Q: What is the target?

A: It is ThiS, a small bacterial sulfur carrier protein involved in thiamine biosynthesis.

Q: Where does the binder, an antibody Fv, sit on it? Here are the sequences.

Target: MKLIINGENKEFTDNLTLNDIIKNLQVENKVMAAAVNMNIVKKQDWNSFIPKENDSIELLNFVGGG

Starting design: VH: QVQLVQSGAEVKKPGASVKVSCKASGYTFTDYDINWVRQAPGQGLEWMGLIDPKNGETNYAQKLQGRVTMTTDTSTSTAYMELRSLRSDDTAVYYCARLDEEEGRAYWGQGTLVTVSS VL: DIQMTQSPSSLSASVGDRVTITCKASQNIYIMIGWYQQKPGKAPKRLIYSADNLLSGVPSRFSGSGSGTEFTLTISNLQPEDFATYYCQQLKSVPSTFGQGTKLEIK

In silico complex, binder last:
Amino acid sequence: MKLIINGENKEFTDNLTLNDIIKNLQVENKVMAAAVNMNIVKKQDWNSFIPKENDSIELLNFVGGG
Amino acid sequence: QVQLVQSGAEVKKPGASVKVSCKASGYTFTDYDINWVRQAPGQGLEWMGLIDPKNGETNYAQKLQGRVTMTTDTSTSTAYMELRSLRSDDTAVYYCARLDEEEGRAYWGQGTLVTVSS
Amino acid sequence: DIQMTQSPSSLSASVGDRVTITCKASQNIYIMIGWYQQKPGKAPKRLIYSADNLLSGVPSRFSGSGSGTEFTLTISNLQPEDFATYYCQQLKSVPSTFGQGTKLEIK
Repeated sequence: MKLIINGENKEFTDNLTLNDIIKNLQVENKVMAAAVNMNIVKKQDWNSFIPKENDSIELLNFVGGG
Repeated sequence: QVQLVQSGAEVKKPGASVKVSCKASGYTFTDYDINWVRQAPGQGLEWMGLIDPKNGETNYAQKLQGRVTMTTDTSTSTAYMELRSLRSDDTAVYYCARLDEEEGRAYWGQGTLVTVSS
Repeated sequence: DIQMTQSPSSLSASVGDRVTITCKASQNIYIMIGWYQQKPGKAPKRLIYSADNLLSGVPSRFSGSGSGTEFTLTISNLQPEDFATYYCQQLKSVPSTFGQGTKLEIK
């Protein structure tokens, strides 16, 4: 499965959740919010949201937070 | 319980410098940025900058670049904001704040009034 | 820099009223916004984080909404303690700018 993550093409196995993708990128302690095709996926939904081929994902960190 | 306690009010003349302290307690100091925000009398909130206590990295508002220095002392869990070349329009209450966007809590110091007058 | 344009600058309302305060961001900030209440002589108090999440201890008559560039804070059934100044803050990028504030006064 091809995804565009923070503007870069990356490949993953099919049927991963958004949470699985964030863990595979080893950024789970840095990402505070995620948007898929410009729409926020709330953190409570990361374990149930499954991105589709060529989805554009923005991994976001809030200014001034921890 | 998280607490930010700031140093006391200061009166300064134009051209001087001021250094405000912010002592943090009740959490792991290096886990969160410290933000500095000021408010001139009768005016809105103005973000000044932030510092990451883990590595000392700072980001300053462009308006203040060159006049402000933010530092920390991790051994005392204290953040500092120094503003140099003071002008009368630097008269404000200066706040430190620790923000958190995962659980949403925000903790503010009590504020430090800095008055700049001749 | 991302500008936060808050409206109105001030408004007068009565106890029991419903009011809406708007912040418009000059760029997409997704949901990366907080709302604050400030009473004279005190530090700001956060009410809402991530656009629509109410902090514990904040009355349910406060609500937030919006995403992208336009956000609202709604206060229903205004109480005497709600007369204060309200600010939004974007948390997408440095500088982490505030709106100019909305002063809510008793009519």

A: It covers a largely hydrophobic patch around Met32, Ala35, Met38, Ile40 and Leu60, along with the C-terminal tail of Phe62, Val63, Gly64, Gly65 and Gly66. Antibody residues carry H: or L: for the heavy or light chain, target residues have no prefix, and numbering is sequential along each chain. Every structure and binding effect here is a computed estimate, presumably reasonable, but not a measurement.

Q: What does the first trial, H:Asp31Ser, do?

A: H:Asp31, in CDR-H1, only grazes Gly66. Predicted affinity is essentially unchanged, so the start remains the working design. Serine is just as peripheral, suggesting that the charge matters little here. Elsewhere, L:Tyr30 comes to rest against Glu58.

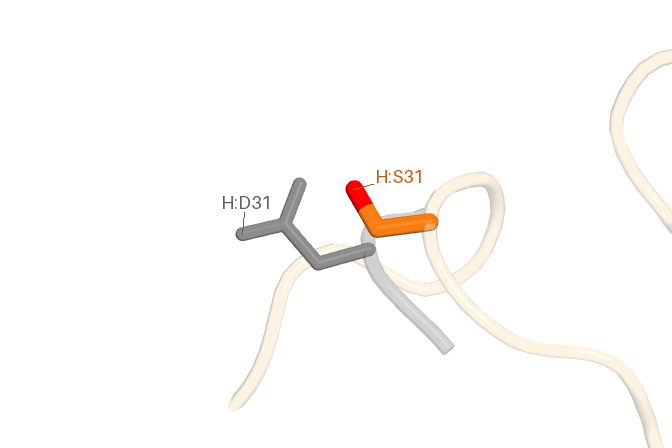
H:Asp31Ser is shown with the old side chain gray and the new one orange, while target residues, blue in other close-ups, are too distant to be drawn. The close-ups each come from a single predicted structure, whose polar contacts are dashed; the text follows the consensus of the predictions, so the two can differ.

Q: What about H:Leu50Tyr?

A: H:Leu50, in CDR-H2, hardly reaches Val63 and Gly64. The modelled interaction gets stronger, and the mutation enters the working design. Tyrosine packs against both residues, H:Asn35 settles against Gly64, and H:Asp33 gains packing and a hydrogen bond with the Gly65 backbone. The broad ring probably supports the flexible tail where its neighbors can grip it.

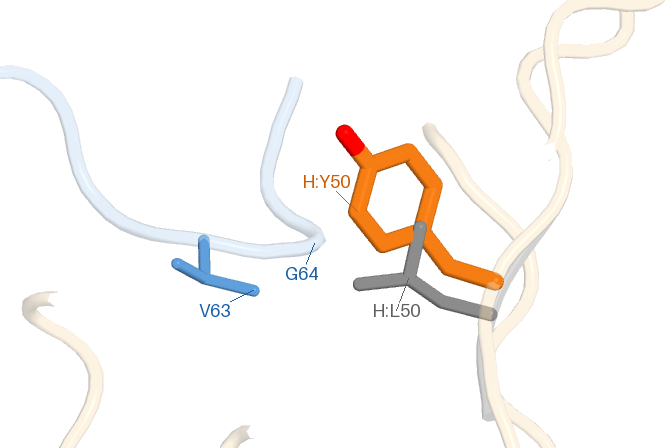
H:Leu50Tyr is shown with Val63 and Gly64.

Q: How does L:Ile31Phe fare?

A: L:Ile31, in CDR-L1, lies against Ile40. Predicted affinity is much higher, and this mutation is kept too. Phenylalanine retains Ile40 and also reaches Ala33 and Phe62, apparently filling a hydrophobic space that isoleucine cannot span. Glu58 also gains a hydrogen bond from L:Tyr30 and a salt bridge with L:Lys92, which may add to the effect.

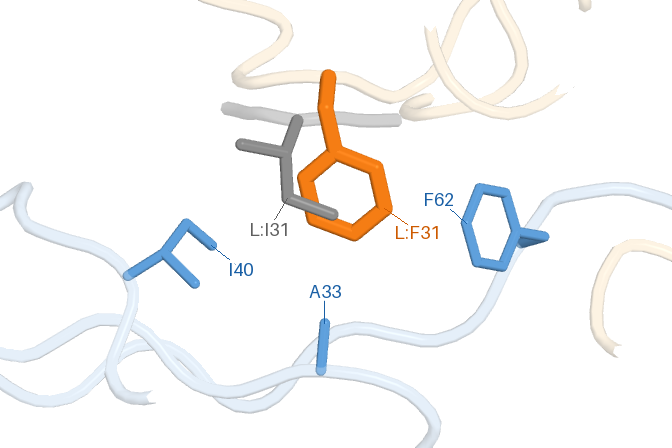
L:Ile31Phe is shown with Ala33, Ile40 and Phe62.

Q: What happens with H:Glu101Ile?

A: H:Glu101, in CDR-H3, packs against Phe62. The modelled interface deteriorates sharply, so the glutamate stays. Isoleucine still touches Phe62, but L:Leu91 loses that ring and H:Asp33 loses its hydrogen bonds to Gly65. A branched side chain may nudge the tail out of position, so a hydrophobic neighbor alone is a poor reason to remove a charge.

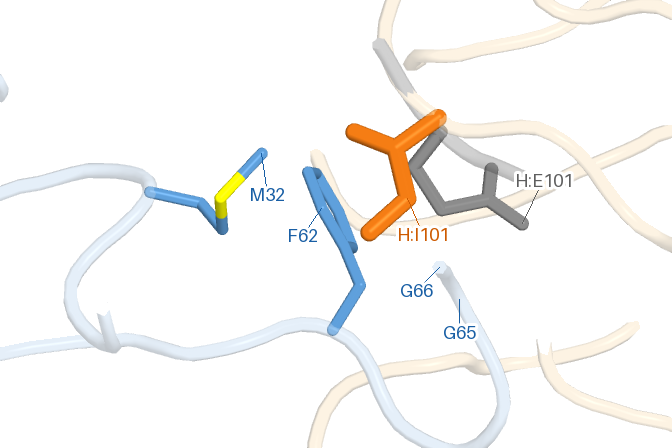
H:Glu101Ile is shown with Met32, Phe62, Gly65 and Gly66.

Q: And L:Phe31Ser together with L:Val94Tyr?

A: L:Phe31 contacts Ala33, Ile40 and Phe62, while L:Val94, in CDR-L3, rests on Val63. The pair is predicted to weaken binding greatly and is dropped. The complex cannot be placed with confidence, so there are no new contacts to describe. Serine might leave a cavity and tyrosine might crowd Val63, but their effects cannot be separated.

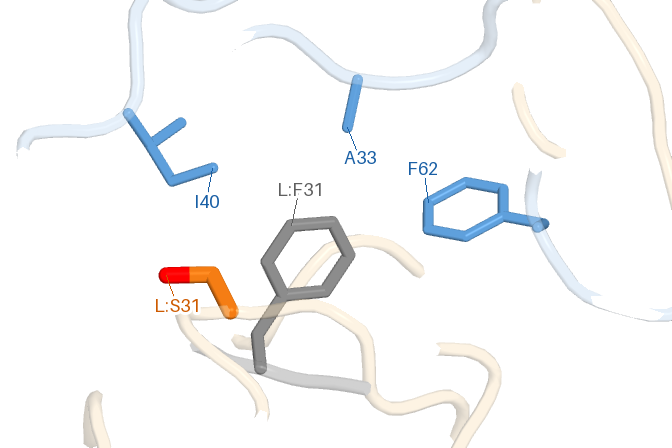
L:Phe31Ser is shown with Ala33, Ile40 and Phe62.

Q: What does H:Tyr50Lys do?

A: H:Tyr50 lies against Val63 and Gly64. With lysine, predicted affinity is far lower, and the working design keeps tyrosine. Lysine holds on to Val63 but not Gly64, and H:Asp33 loses its packing and hydrogen bonds with Gly65. Like leucine, it lacks the flat surface that seems to support the tail, and its charge may be an added cost.

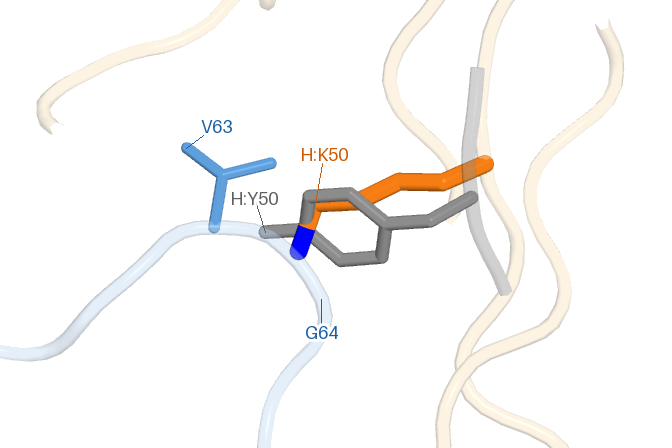
H:Tyr50Lys is shown with Val63 and Gly64.

Q: What comes of pairing H:Asp33Ala with H:Leu99Val?

A: H:Asp33, in CDR-H1, packs on Gly64 and Gly65 and hydrogen bonds to the Gly65 backbone through both its side chain and its own backbone. H:Leu99, in CDR-H3, only brushes Gly64 through Gly66. The modelled interaction gets weaker, and neither mutation is kept. Alanine retains only the Gly64 contact, while valine remains marginal. The lost hydrogen bonds are a plausible cause, though a contribution from valine cannot be excluded.

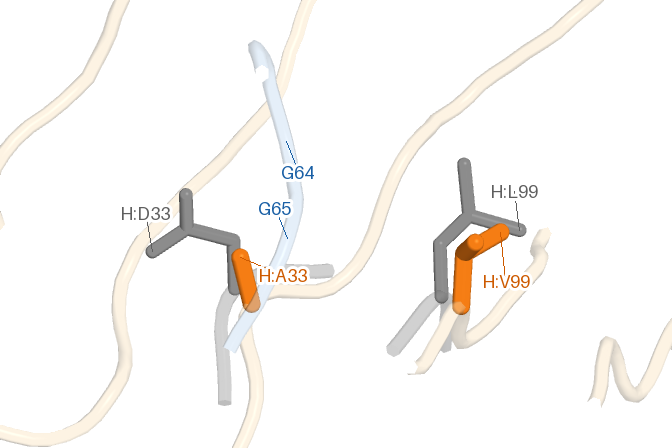
H:Asp33Ala and H:Leu99Val are shown with Gly64 and Gly65.

Q: How about L:Lys92Glu?

A: L:Lys92, in CDR-L3, forms the salt bridge with Glu58. Reversing its charge is predicted to weaken binding substantially, so lysine stays. The glutamate just skims Val63, and both the bridge and the hydrogen bond from L:Tyr30 to Glu58 disappear. Repulsion between the acidic side chains likely disrupts this polar edge of the site.

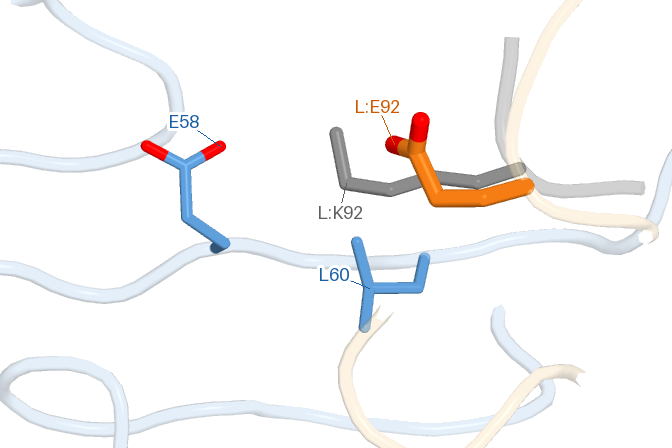
L:Lys92Glu is shown with Glu58 and Leu60.

Q: What follows from L:Asn28Trp with L:Leu91Lys?

A: L:Asn28, in CDR-L1, scarcely meets Met38. L:Leu91, in CDR-L3, packs on Phe62 and shares a backbone hydrogen bond with Val63. The modelled interface improves, and both mutations join the working design. Tryptophan covers Met38, while lysine preserves leucine's contacts and adds a hydrogen bond to the Val63 backbone. Its long hydrocarbon stem can presumably pack like leucine while its amine reaches a carbonyl. Either mutation, or both, could account for the gain.

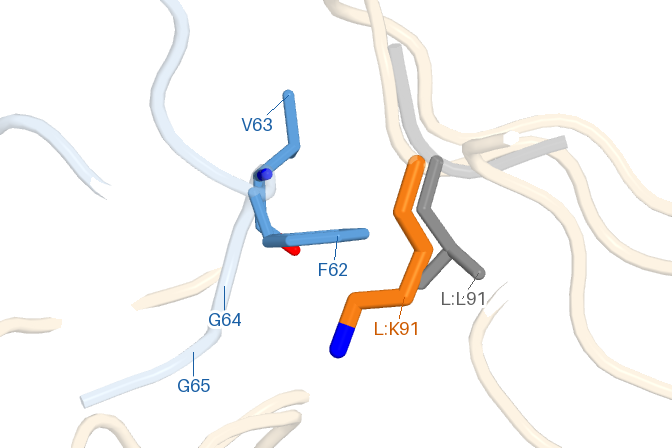
L:Leu91Lys is shown with Phe62, Val63, Gly64 and Gly65.

Q: What does L:Met32Ile change?

A: L:Met32, in CDR-L1, sits against Leu60 and Phe62. Predicted affinity is lower, so methionine is retained. Isoleucine touches the same residues, but the packing of L:Lys91 shifts from Phe62 to Val63. A flexible, unbranched side chain may fit this space better, although the contacts offer only a partial explanation.

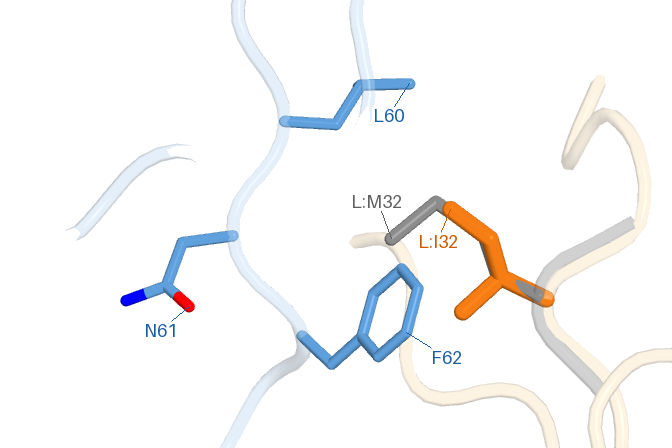
L:Met32Ile is shown with Leu60, Asn61 and Phe62.

Q: And H:Asn35Leu?

A: H:Asn35, in CDR-H1, rests against Gly64 and hydrogen bonds to its backbone. The modelled interaction gets much weaker, and the mutation is discarded. Leucine makes only glancing contact with Gly64. H:Asp33 loses its Gly64 packing and its backbone-to-backbone bond with Gly65, and the framework residue H:Trp47 loses contact with Val63. Leucine is similar in size but has no amide, which probably leaves the tail without an anchor.

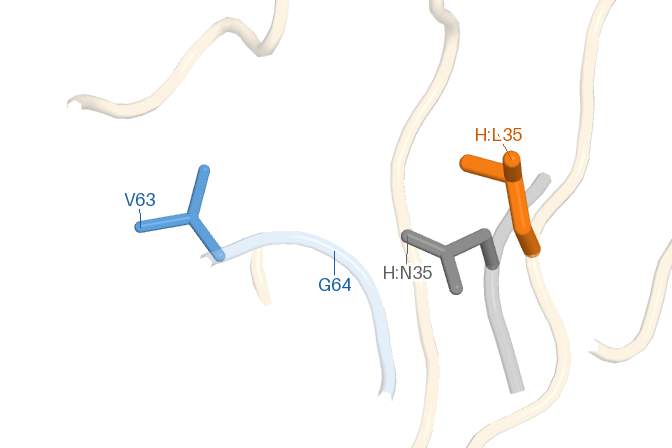
H:Asn35Leu is shown with Val63 and Gly64.

Q: How do H:Asp33Asn and L:Tyr30Ile fare together?

A: H:Asp33 grips Gly64 and Gly65. L:Tyr30, in CDR-L1, spreads over Ala35, Met38, Ile40, Glu58 and Leu60, and hydrogen bonds to Glu58. The modelled interface deteriorates markedly, so both original residues stay. Asparagine keeps the Gly64 contact and a side-chain hydrogen bond to Gly65, but loses the Gly65 packing and backbone-to-backbone bond. Isoleucine reaches only Ile40, and the L:Lys92 salt bridge breaks. Losing the ring's coverage looks costly, but this trial isolates neither mutation.

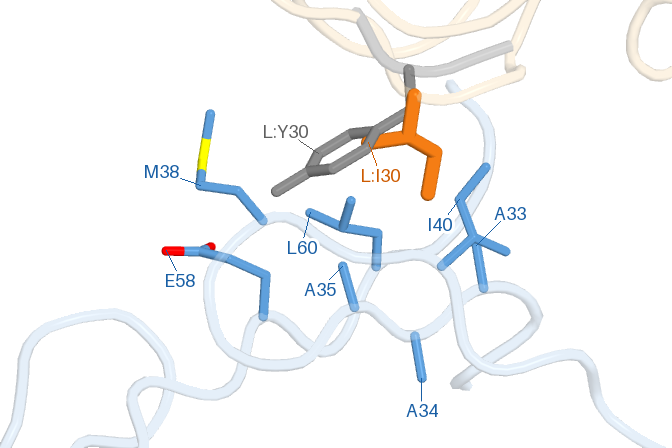
L:Tyr30Ile is shown with Ala33, Ala34, Ala35, Met38, Ile40, Glu58 and Leu60.

Q: What about H:Tyr50Leu with L:Lys91Leu?

A: H:Tyr50 supports Val63 and Gly64, while L:Lys91 packs on Phe62 and hydrogen bonds to Val63. Restoring both starting leucines is predicted to weaken binding, and the working design stands. H:Leu50 contacts only Val63, and L:Leu91 keeps only its backbone bond to Val63. H:Asp33 loses its hold on Gly65, though H:Tyr32 comes against Gly66. This fits the earlier benefit of tyrosine alone, but leaves the lysine's share unresolved.

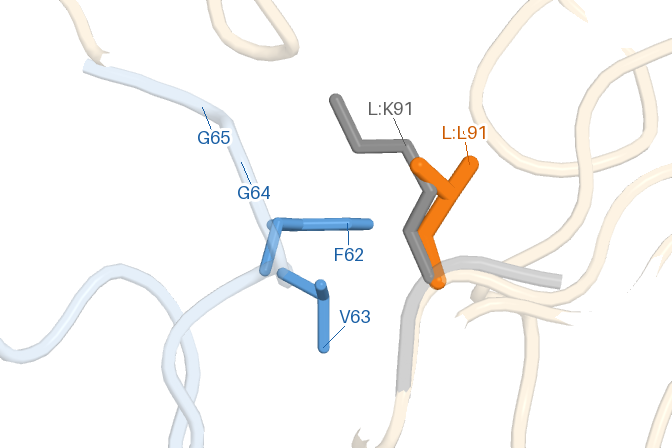
L:Lys91Leu is shown with Phe62, Val63, Gly64 and Gly65.

Q: What does H:Asp31Glu do?

A: H:Asp31 still sits at the fringe, near Gly66. The modelled interaction stays about the same, and aspartate remains. The longer glutamate comes no closer to a real contact, so this position appears tolerant, as it does with serine.

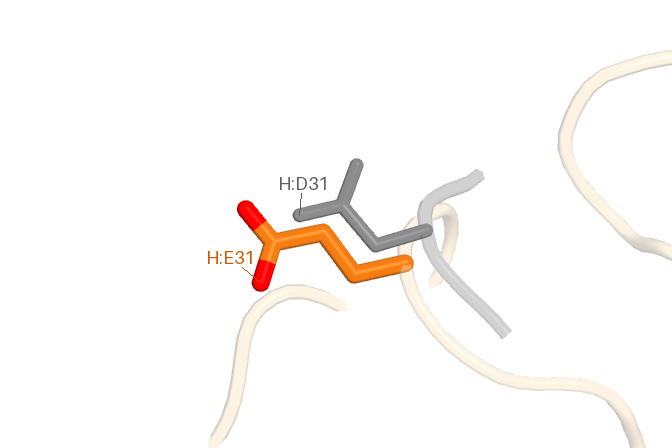
H:Asp31Glu is shown with no target residue near enough to be drawn.

Q: And L:Ser93Val?

A: L:Ser93, in CDR-L3, has only a light touch on Val63. Predicted affinity holds about level, and the mutation is not adopted. Valine is equally marginal, so its extra hydrophobic surface probably finds little to bury.

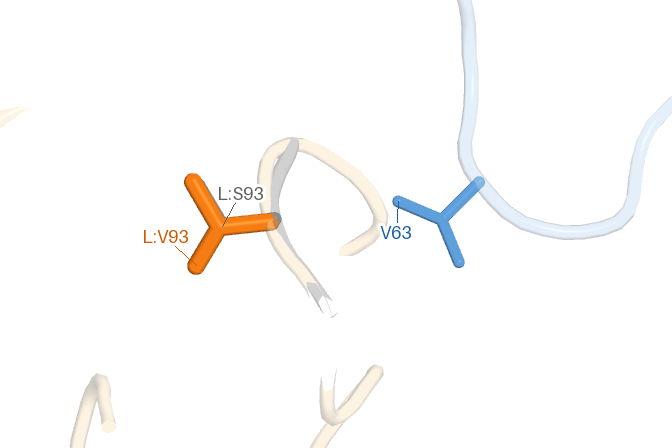
L:Ser93Val is shown with Val63.

Q: Which design comes out best overall?

A: It is the one carrying H:Leu50Tyr, L:Asn28Trp, L:Ile31Phe and L:Leu91Lys. Its predicted affinity is far higher than that of the start, and its interface is modelled with confidence.

Final design: VH: QVQLVQSGAEVKKPGASVKVSCKASGYTFTDYDINWVRQAPGQGLEWMGYIDPKNGETNYAQKLQGRVTMTTDTSTSTAYMELRSLRSDDTAVYYCARLDEEEGRAYWGQGTLVTVSS VL: DIQMTQSPSSLSASVGDRVTITCKASQWIYFMIGWYQQKPGKAPKRLIYSADNLLSGVPSRFSGSGSGTEFTLTISNLQPEDFATYYCQQKKSVPSTFGQGTKLEIK

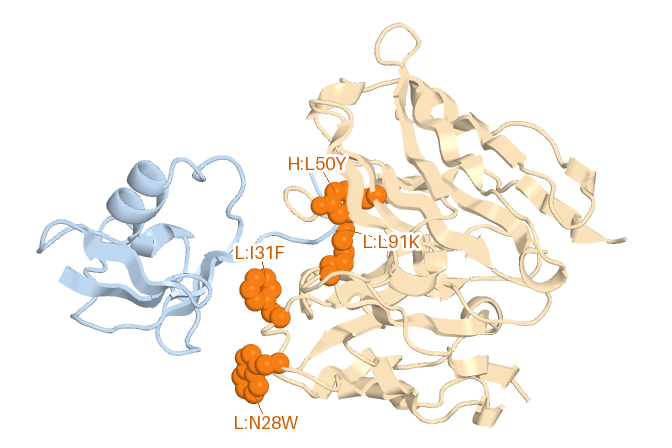
The whole final complex is shown with the target pale blue, the binder pale orange and the side chains that differ from the start as orange spheres.

Q: What does this target want from a binder?

A: On the hydrophobic patch, the predictions favor broad aromatic coverage, with L:Phe31 spanning Ala33, Ile40 and Phe62, and flexible L:Met32 against Leu60 and Phe62. L:Tyr30 contributes a wide footprint and joins the positively charged L:Lys92 in engaging Glu58, although the tyrosine is never changed alone. L:Trp28 over Met38 and L:Lys91 beside Phe62 and Val63 are favored as a pair.

The glycine-rich tail offers mostly backbone, and there the predictions favor an aromatic support at H:Tyr50 with small polar partners, H:Asn35 for Gly64 and, less certainly, H:Asp33 for Gly65. They disfavor a negative charge facing Glu58, leucine or lysine in place of H:Tyr50, isoleucine in place of H:Glu101 or L:Met32, and nonpolar replacements that remove hydrogen bonds to the tail. The fringe residues H:Asp31 and L:Ser93 tolerate the substitutions tried but gain nothing clear from them.